Redesigning an Antibody Fv Against a DUF5678 Domain

The target is a DUF5678 domain-containing protein from Protostomia, and the binder is an antibody Fv.

Target: MPKAFDLPARRDEFLNYAKNHPDTLWVKKNNEHRGIKIQSVKTIDLSDKNSFIQEYLSHPFLIDNR

Starting Fv (VH and VL): VH: QVQLQQSGPDVVRPGVSVKISCKGSGYSITYVQMHWVKQSHAKSLEWIGVILAGINFLKYNQKFKGKAAITVDKSSSTAYLELARLTSEDSAIYYCASQGVDTGMDYWGQGTSVTVSS VL: DIVLTQSPATLSVTPGDSVSLSCRASQTVKNDLHWYQQKSHESPRLLIKYATTLESGIPSRFSGSGSGTDFTLSINSVETEDFGMYFCQQDYEYPYTFGAGTKLELK

Folding the sequences together gives this model.
């Protein structure tokens, strides 16, 4: 099952997991009005309340071989 | 290396539907967001909607609900935009554009001209 | 809907001039603002992502600044290949919206 983290409650858990999985891509979901994004850990805005980050891709370099 | 190839131009009568294709190469369509954008004669750009096939996510601009239908055929890496009950106001160039990781819309199709004439 | 207001509508310049193009959002989009160039008879091309980050392959004479509601695209020493339309776009919230564009043209 994909890893997922409710924000802000599990912010530190997310950062610790992401530190050990630097190539993982994430889908960030906010309320239905906010645009979803496919992001690396470096670009995710962790300040949004009531948001949700879900593991999307763990090995993005394999995409080029499709 | 990523390329989006759209279907050719359409000239159609009012009241019919048209289905525009956008075939991607150099990537799997399940790993990007695929957007559709309308550009009318005044050069203005309007976002129609987005599909992210990898999680079955689909969102429309409210302005285009009932007019536009966005679908994907994952096996052929092809996205589709169907426009229903065409009027002259639907005459425009329609673009597909993919949005990858940590970016805006970084790849665009060449555009498909739709002309609605009576 | 978030309205993006671009100014000026047209900017007439001589190659070698440095210029700035403005994009103002009707509410905050944080840094979820991107800039595109569209030359005549071409598709838009991404220039700047997340307000300030230059897209790969784009000349370093292009730069972006701003956050929140006020954003600027700068071109240091315009070249003849730079003439065309420039659009800002936000993907902070749905529906995604574009500005009406600034036309950069030869004086």
């Amino acid at each position: 099952m994909p890893k997922a983290f409710d924000l802000p409650a599990r912010r530190d858990e997310f950062l610790n997991y992401a530190k050990n999985h630097p190539d993982t891509l994430w889908v960030k979901k906010n309320n239905e009005h906010r645009g979803i994004k496919i992001q690396s850990v470096k670009t995710i805005d962790l300040s949004d309340k009531n948001s949700f980050i879900q593991e999307y891709l763990s090995h993005p370099f394999l995409i080029d071989n499709r | 290396q990523v390329q989006l190839q759209q279907s050719g131009p359409d000239v159609v009568r009012p009241g019919v539907s048209v289905k525009i294709s956008c075939k991607g190469s150099g990537y799997s369509i399940t790993y990007v967001q695929m957007h559709w954008v309308k550009q009318s004669h005044a050069k203005s750009l309007e976002w129609i909607g987005v599909i992210l096939a990898g999680i079955n996510f689909l969102k429309y601009n409210q302005k285009f609900k009932g007019k536009a239908a966005i679908t994907v055929d994952k096996s052929s890496s092809t996205a589709y935009l169907e426009l229903a009950r065409l009027t002259s106001e639907d005459s425009a160039i329609y673009y597909c554009a993919s949005q990858g990781v940590d970016t805006g819309m970084d790849y665009w199709g060449q555009g498909t001209s739709v002309t609605v004439s009576s | 809907d978030i309205v993006l207001t671009q100014s000026p509508a047209t900017l007439s310049v001589t190659p070698g001039d440095s210029v700035s193009l403005s994009c103002r959002a009707s509410q905050t989009v944080k840094n979820d603002l991107h800039w595109y160039q569209q030359k005549s008879h071409e598709s838009p091309r991404l220039l700047i992502k997340y307000a300030t980050t230059l897209e790969s392959g784009i000349p370093s004479r292009f730069s972006g600044s701003g956050s929140g509601t006020d954003f600027t695209l700068s071109i240091n020493s315009v070249e003849t290949e730079d003439f065309g339309m420039y659009f800002c776009q936000q993907d902070y919230e749905y529906p995604y919206t574009f500005g009406a564009g600034t036309k950069l043209e030869l004086k």

Every structure and every change in binding described here is a model's prediction; none of it has been observed in an experiment. Residues are numbered sequentially along each chain.

1. Problem: Say we engineer Y92E into VL, in CDR-L3. Gain, loss, or no real change in binding?
Solution: Loss, by prediction, so the parent stays. Y92 lays its ring on target R34, hydrogen-bonds to it, and pairs backbone to backbone with G35. E92 keeps the G35 pairing and forms a salt bridge with R34. The new charge pair looks attractive on paper, but it probably doesn't repay the lost aromatic contact.

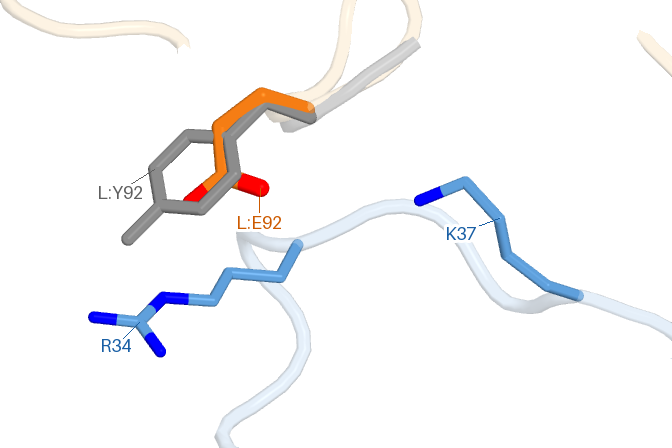
VL Y92E, with the old side chain in gray, the new one in orange, and target residues R34 and K37 in blue. Only one of the repeated predictions is pictured each time, with dashes for its possible hydrogen bonds; the text follows the consensus of the predictions, so the two can differ.

2. Problem: In terms of binding, is the VH Y27Q mutant an improvement or a regression over the parent?
Solution: Neither; it is predicted to perform on par, and the parent stays. Y27, in CDR-H1, only grazes target I63, and Q27 has no lasting contact at all. Nearby, a backbone hydrogen bond to target Y56 passes from T30 to Y31. A side chain that contributes so little can probably be swapped at little cost.

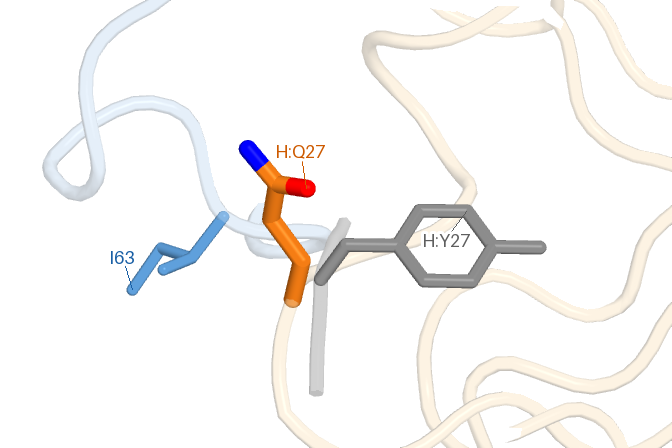
VH Y27Q beside target residue I63.

3. Problem: Does the VL replacement K30R undermine what the parent already does well against the target?
Solution: No, it is predicted to build on it, and the mutant becomes the new parent. K30, in CDR-L1, forms salt bridges with target D45 and D48 despite sitting near the like-charged R34. R30 keeps both bridges, though it now also lies close to K28. The positive charge is preserved; arginine's larger charged group may simply serve the two acids better.

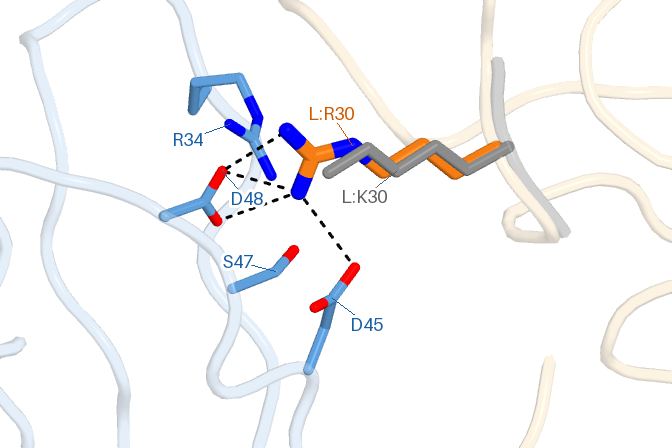
VL K30R near target residues R34, D45, S47 and D48.

4. Problem: Up, down, or flat: binding after VH Y31D together with VL Y92F?
Solution: Up, the model predicts, and both replacements carry forward. In CDR-H1, Y31 packs against target I63, while D31 hydrogen-bonds to S58 instead. In CDR-L3, F92 gives up tyrosine's hydrogen bond to R34 but keeps the ring against R34 and the backbone pairing with G35. The aromatic surface may matter more than the hydroxyl, but the two changes were made together, so neither can claim the gain.

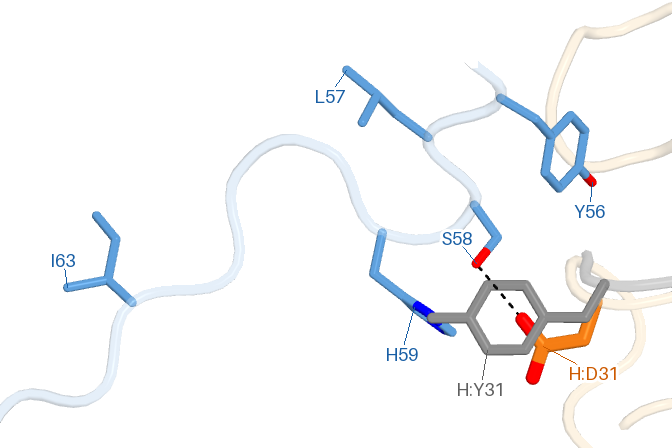
VH Y31D near target residues Y56, L57, S58, H59 and I63.

5. Problem: Say we engineer VH I55M and VL F92N into the parent. Gain, loss, or no real change?
Solution: A predicted loss; the parent stays. M55, in CDR-H2, still packs on target Y56 and also reaches V27. N92 keeps the backbone pairing with G35 but no longer covers R34. Elsewhere, VH K59 loses its hydrogen bond to the backbone of E32. Losing the ring at 92 is a plausible cause, since a small polar amide offers R34 much less surface, but the pair isn't separated here.

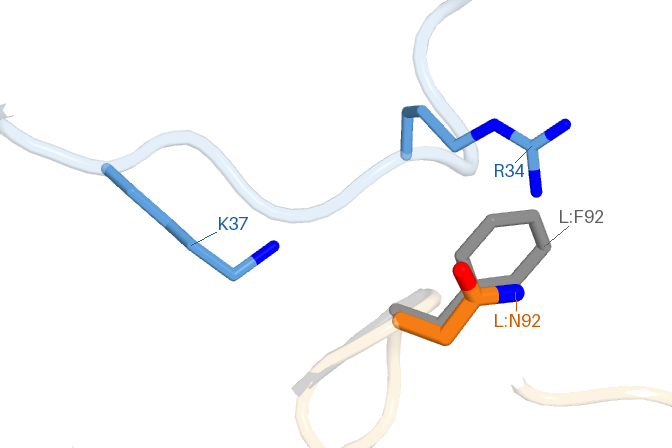
VL F92N near target residues R34 and K37.

6. Problem: In terms of binding, is the mutant with VL Y50R and VL E93Y an improvement or a regression?
Solution: An improvement, by prediction, and it becomes the parent. Y50, in CDR-L2, makes only glancing contact with target K37, Q39 and T43; R50 packs on T43. In CDR-L3, Y93 touches the same residues E93 did, H33 and R34. The contacts don't fully explain the gain. Tyrosine may offer those two residues a better aromatic surface, but the credit stays shared.

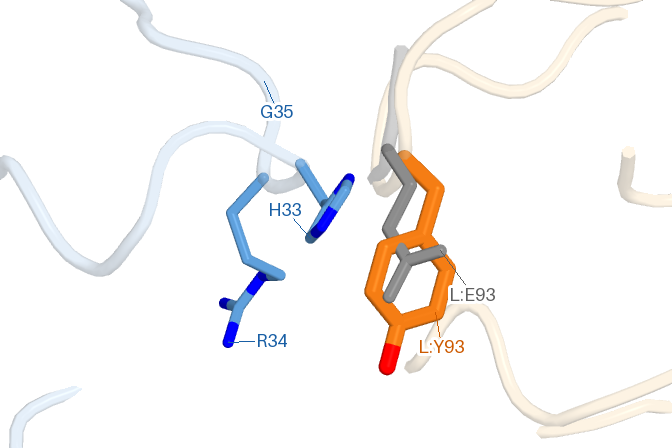
VL E93Y near target residues H33, R34 and G35.

7. Problem: Do VH T30N and VL D91G, made together, undermine what the parent does well?
Solution: Yes, severely, according to the model, so the parent stays. N30 keeps the backbone hydrogen bond to target Y56. G91, in CDR-L3, keeps its backbone hydrogen bond to K37 but has no side chain to pack there. VH Q33 and K59 also lose their hydrogen bonds to the backbones of I36 and E32. Removing an acid beside a lysine is the likelier harm, though this mutant alone can't prove it.

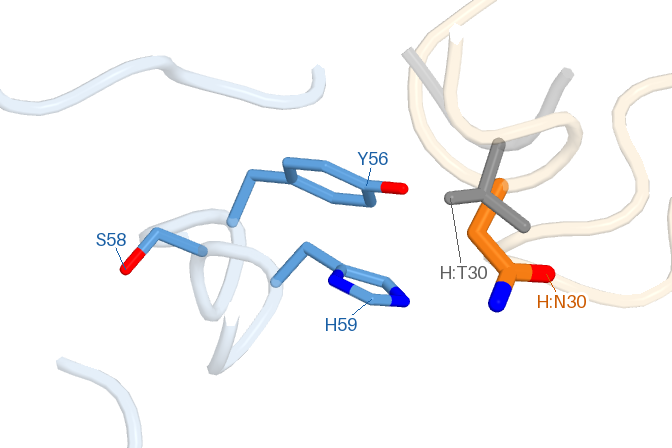
VH T30N near target residues Y56, S58 and H59.

8. Problem: Up, down, or flat: binding after VL Y96R?
Solution: Down, and the predicted drop is large; the parent stays. Y96, in CDR-L3, packs its ring on target G35. R96 trades that for a hydrogen bond to the backbone of I36, and its positive charge now sits close to K37. Repulsion between the two like charges probably outweighs the new bond.

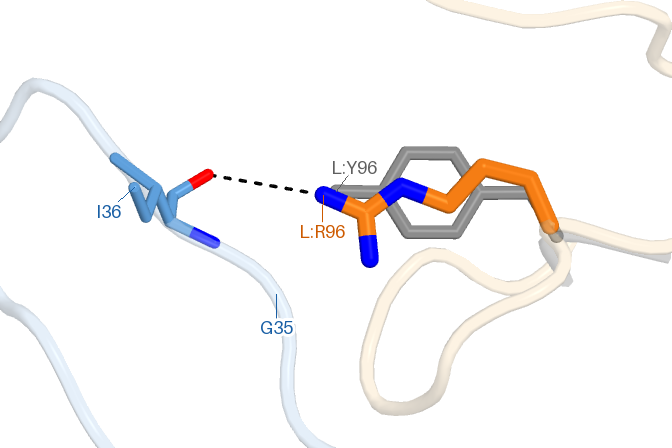
VL Y96R near target residues G35 and I36.

9. Problem: Say we engineer D102L into VH, in CDR-H3. Gain, loss, or no real change?
Solution: A large predicted loss, and the parent stays. D102 pairs backbone to backbone with target I38, and its side chain hydrogen-bonds to S40 and T43 while packing on Q39. L102 retains only packing on T43. A greasy side chain can't form those hydrogen bonds, which probably explains much of the damage.

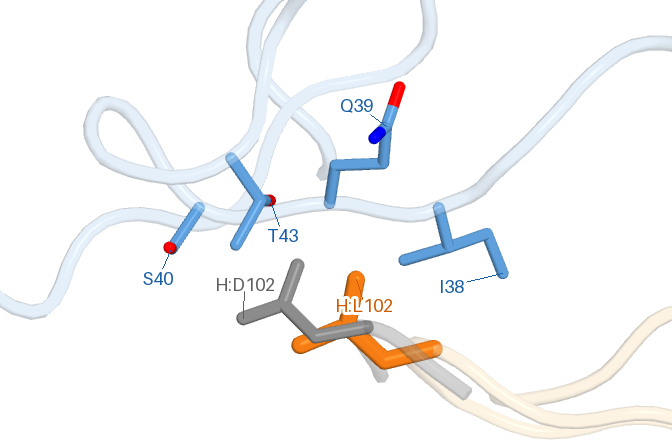
VH D102L near target residues I38, Q39, S40 and T43.

10. Problem: In terms of binding, is the VH Q33L mutant an improvement or a regression over the parent?
Solution: A regression, and a large one by prediction; the parent stays. Q33, in CDR-H1, uses its side chain to hydrogen-bond to the backbone of target I36. L33 packs on I36, K37 and I38, so it touches more residues, yet it loses that bond. D31's hydrogen bond to S58 disappears too. Extra greasy contact apparently can't stand in for a polar partner here.

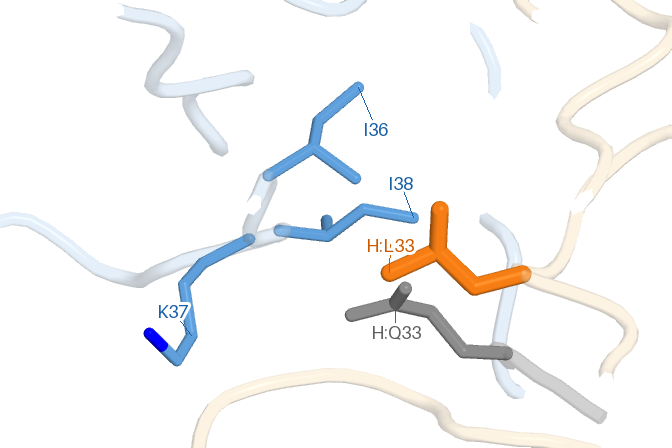
VH Q33L near target residues I36, K37 and I38.

11. Problem: Does the VH replacement T30L undermine what the parent already does well?
Solution: No, it is predicted to keep pace, though without a gain, so the parent stays. T30 and L30 make the same listed contact, a hydrogen bond from the backbone to target Y56. Since the side chain isn't what makes that bond, its identity probably matters little.

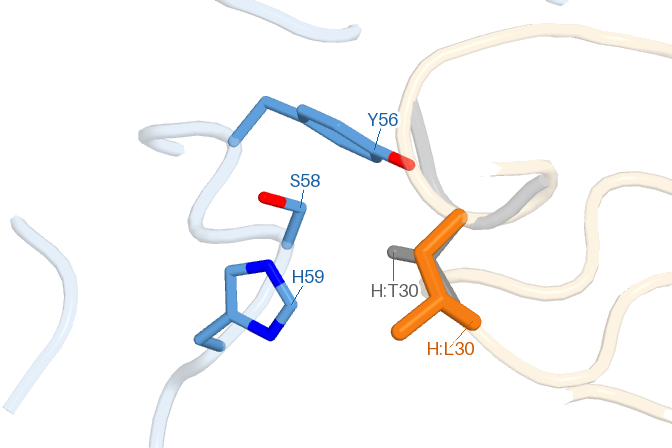
VH T30L near target residues Y56, S58 and H59.

12. Problem: Up, down, or flat: binding after VL D91W?
Solution: Down, with another large predicted drop; the parent stays. W91 keeps both the backbone hydrogen bond to target K37 and the packing against it. What it lacks is aspartate's negative charge, a natural complement to lysine. Hydrogen bonds from VH D31 to S58 and from Q33 to the backbone of I36 vanish as well, so the bulky ring may also disturb the wider fit.

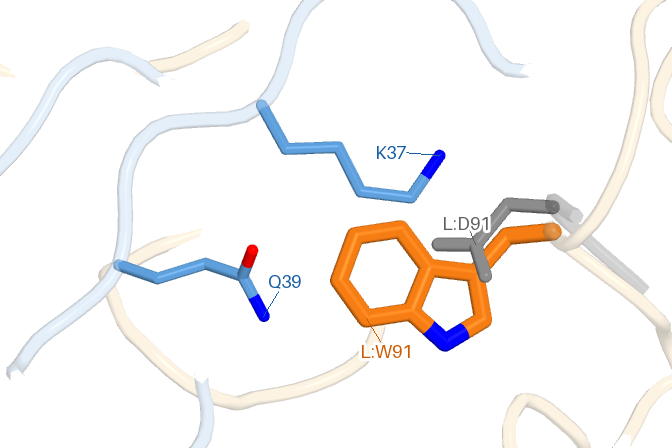
VL D91W near target residues K37 and Q39.

13. Problem: Say we engineer VL D91Y and VL Y94F into the parent. Gain, loss, or no real change?
Solution: Loss, predicted to be large; the parent stays. Y91 still packs on target K37 but loses the backbone hydrogen bond and the charge. F94 keeps its backbone pairing with H33 and most of its packing, but not tyrosine's hydrogen bond to the backbone of I36. Losing the acid at 91 fits the previous mutant's result; how much Y94F adds is unknown.

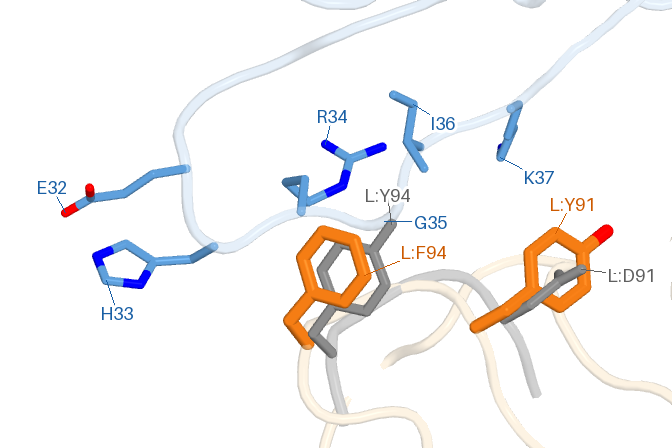
VL Y94F and D91Y near target residues E32, H33, R34, G35, I36 and K37.

14. Problem: In terms of binding, is the mutant with VH V101Y and VL Y94S an improvement or a regression?
Solution: A regression, the model predicts, and the parent stays. In CDR-H3, Y101 still packs on target L25 and I38, exchanging Q39 for S40. S94 keeps only the backbone pairing with H33, losing the ring's contacts with H33, R34 and G35 and the hydrogen bond to the backbone of I36. Serine is too small to replace that surface, a likely but unisolated cause.

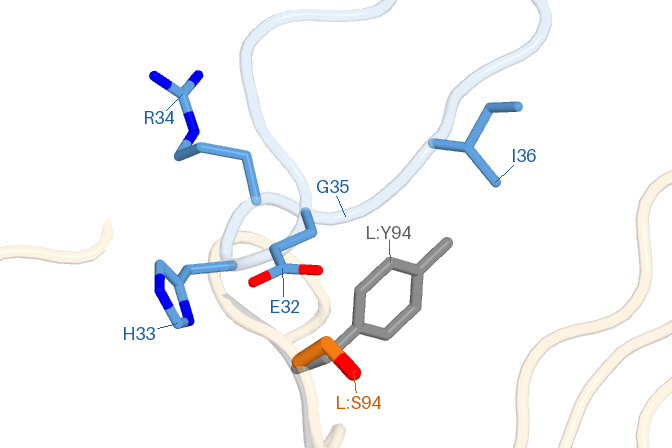
VL Y94S near target residues E32, H33, R34, G35 and I36.

15. Problem: Do VH D102H and VL R30S together undermine what the parent does well?
Solution: Yes, badly, by prediction; the parent stays. H102 keeps the backbone pairing with target I38 and packs on Q39 and T43, but its hydrogen bonds to S40 and T43 are gone. S30 has no lasting contact, so the salt bridges to D45 and D48 go too. Either loss could plausibly hurt, and this mutant can't divide the blame.

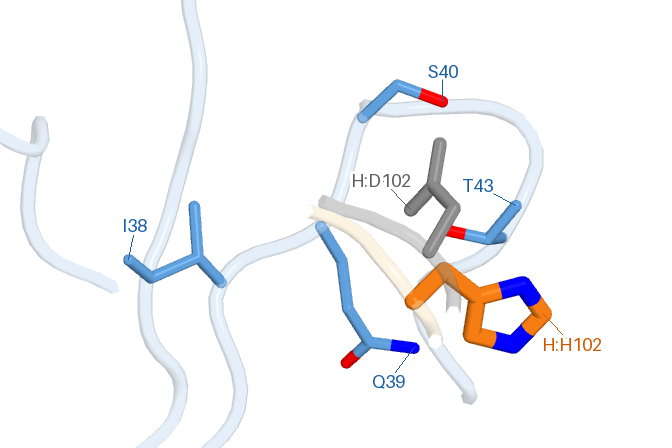
VH D102H near target residues I38, Q39, S40 and T43.

16. Problem: Up, down, or flat: binding after VH L52V plus VL D32T?
Solution: Down, according to the prediction, so the parent stays. L52, in CDR-H2, packs on target I38 and Y56; the shorter V52 only skims Y56. In CDR-L1, D32 forms a salt bridge with K37, while the uncharged T32 merely packs there. VL D91 picks up a salt bridge with K37, evidently not enough to compensate. The two losses can't be weighed separately.

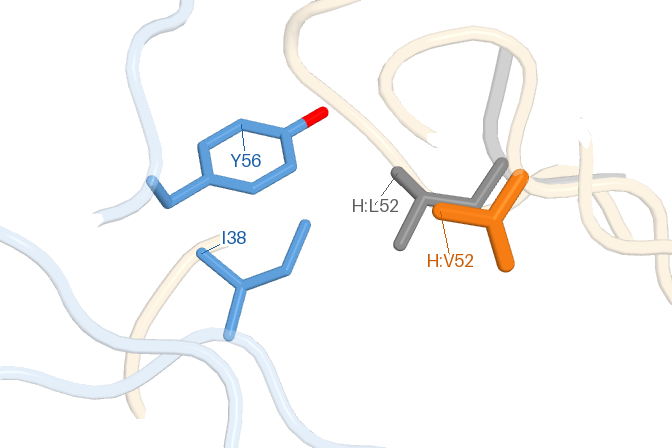
VH L52V near target residues I38 and Y56.

17. Problem: Say we engineer VH L52Q and VL D32N into the parent. Gain, loss, or no real change?
Solution: A large predicted loss; the parent stays. The model can't settle on a reliable placement for this mutant, so its new contacts can't be read. The parent's L52 packs on target I38 and Y56, and its D32 bridges K37. Glutamine is a poorer match for a greasy contact and asparagine lacks the charge, so both are suspects.

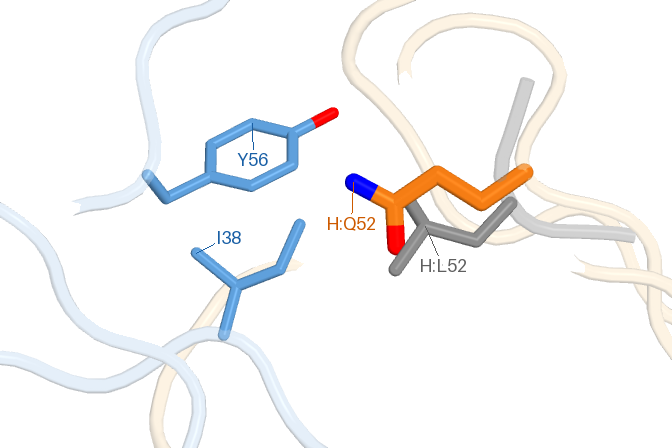
VH L52Q, laid onto the parent's pose, near target residues I38 and Y56.

18. Problem: In terms of binding, is the VH I55L mutant an improvement or a regression over the parent?
Solution: Neither; it is predicted to perform on par, and the parent stays. L55 still packs on target Y56 and adds V27, while neighboring L52 loses its contact with I38. Isoleucine and leucine are similar in size and greasiness, which probably explains the small effect.

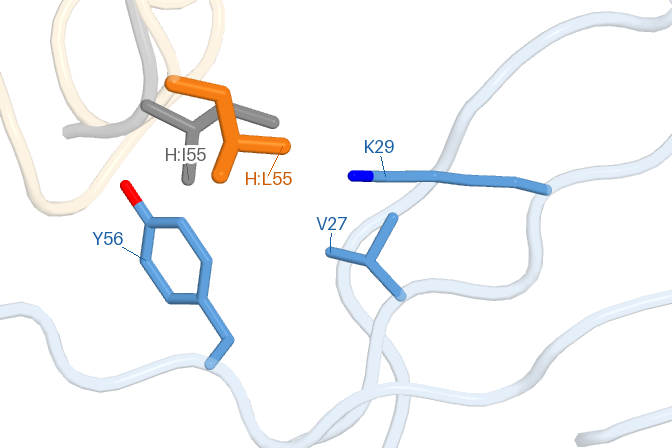
VH I55L near target residues V27, K29 and Y56.

The best design is therefore the parent that emerged from the sixth mutant, carrying VH Y31D and VL K30R, Y50R, Y92F and E93Y. It is predicted to bind far better than the starting Fv.

Final Fv (VH and VL): VH: QVQLQQSGPDVVRPGVSVKISCKGSGYSITDVQMHWVKQSHAKSLEWIGVILAGINFLKYNQKFKGKAAITVDKSSSTAYLELARLTSEDSAIYYCASQGVDTGMDYWGQGTSVTVSS VL: DIVLTQSPATLSVTPGDSVSLSCRASQTVRNDLHWYQQKSHESPRLLIKRATTLESGIPSRFSGSGSGTDFTLSINSVETEDFGMYFCQQDFYYPYTFGAGTKLELK

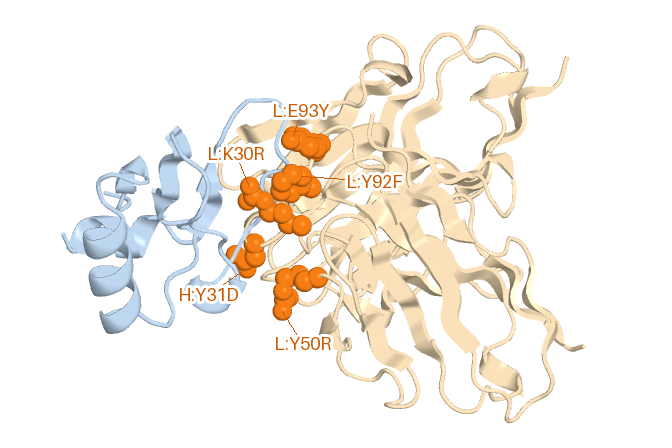
The whole final complex, with the target in pale blue, the binder in pale orange, and the side chains that differ from the start as orange spheres.

What does this target want from a binder? The predictions favor polar side chains at two VH positions. Q33 reaches the backbone of I36, and leucine fails there. D102 serves S40 and T43; leucine fails on its own, and histidine fails alongside another change.

On VL, they favor charges that complement the target's. An acid at 91 suits K37: glycine, tryptophan and tyrosine all cost heavily, though only tryptophan was tried alone. D32 probably helps at the same lysine, but it was only ever changed together with L52. At 30, a positive charge suits D45 and D48, with arginine favored over lysine. Avoid placing arginine at 96, close to K37.

An aromatic ring looks right at VL 92, over R34, where glutamate does worse alone and asparagine does worse in company. Tyrosine at 94 and leucine at VH 52 also look worth keeping, with more doubt, because they were only changed in pairs. The gains seen with VH D31 and with VL R50 and Y93 likewise came in combinations.

Finally, some positions look forgiving: VH 27, VH 30, where the backbone makes the contact, and VH 55, provided the side chain stays greasy and of similar size. These are places to tune other properties, not where the predictions suggest looking for tighter binding.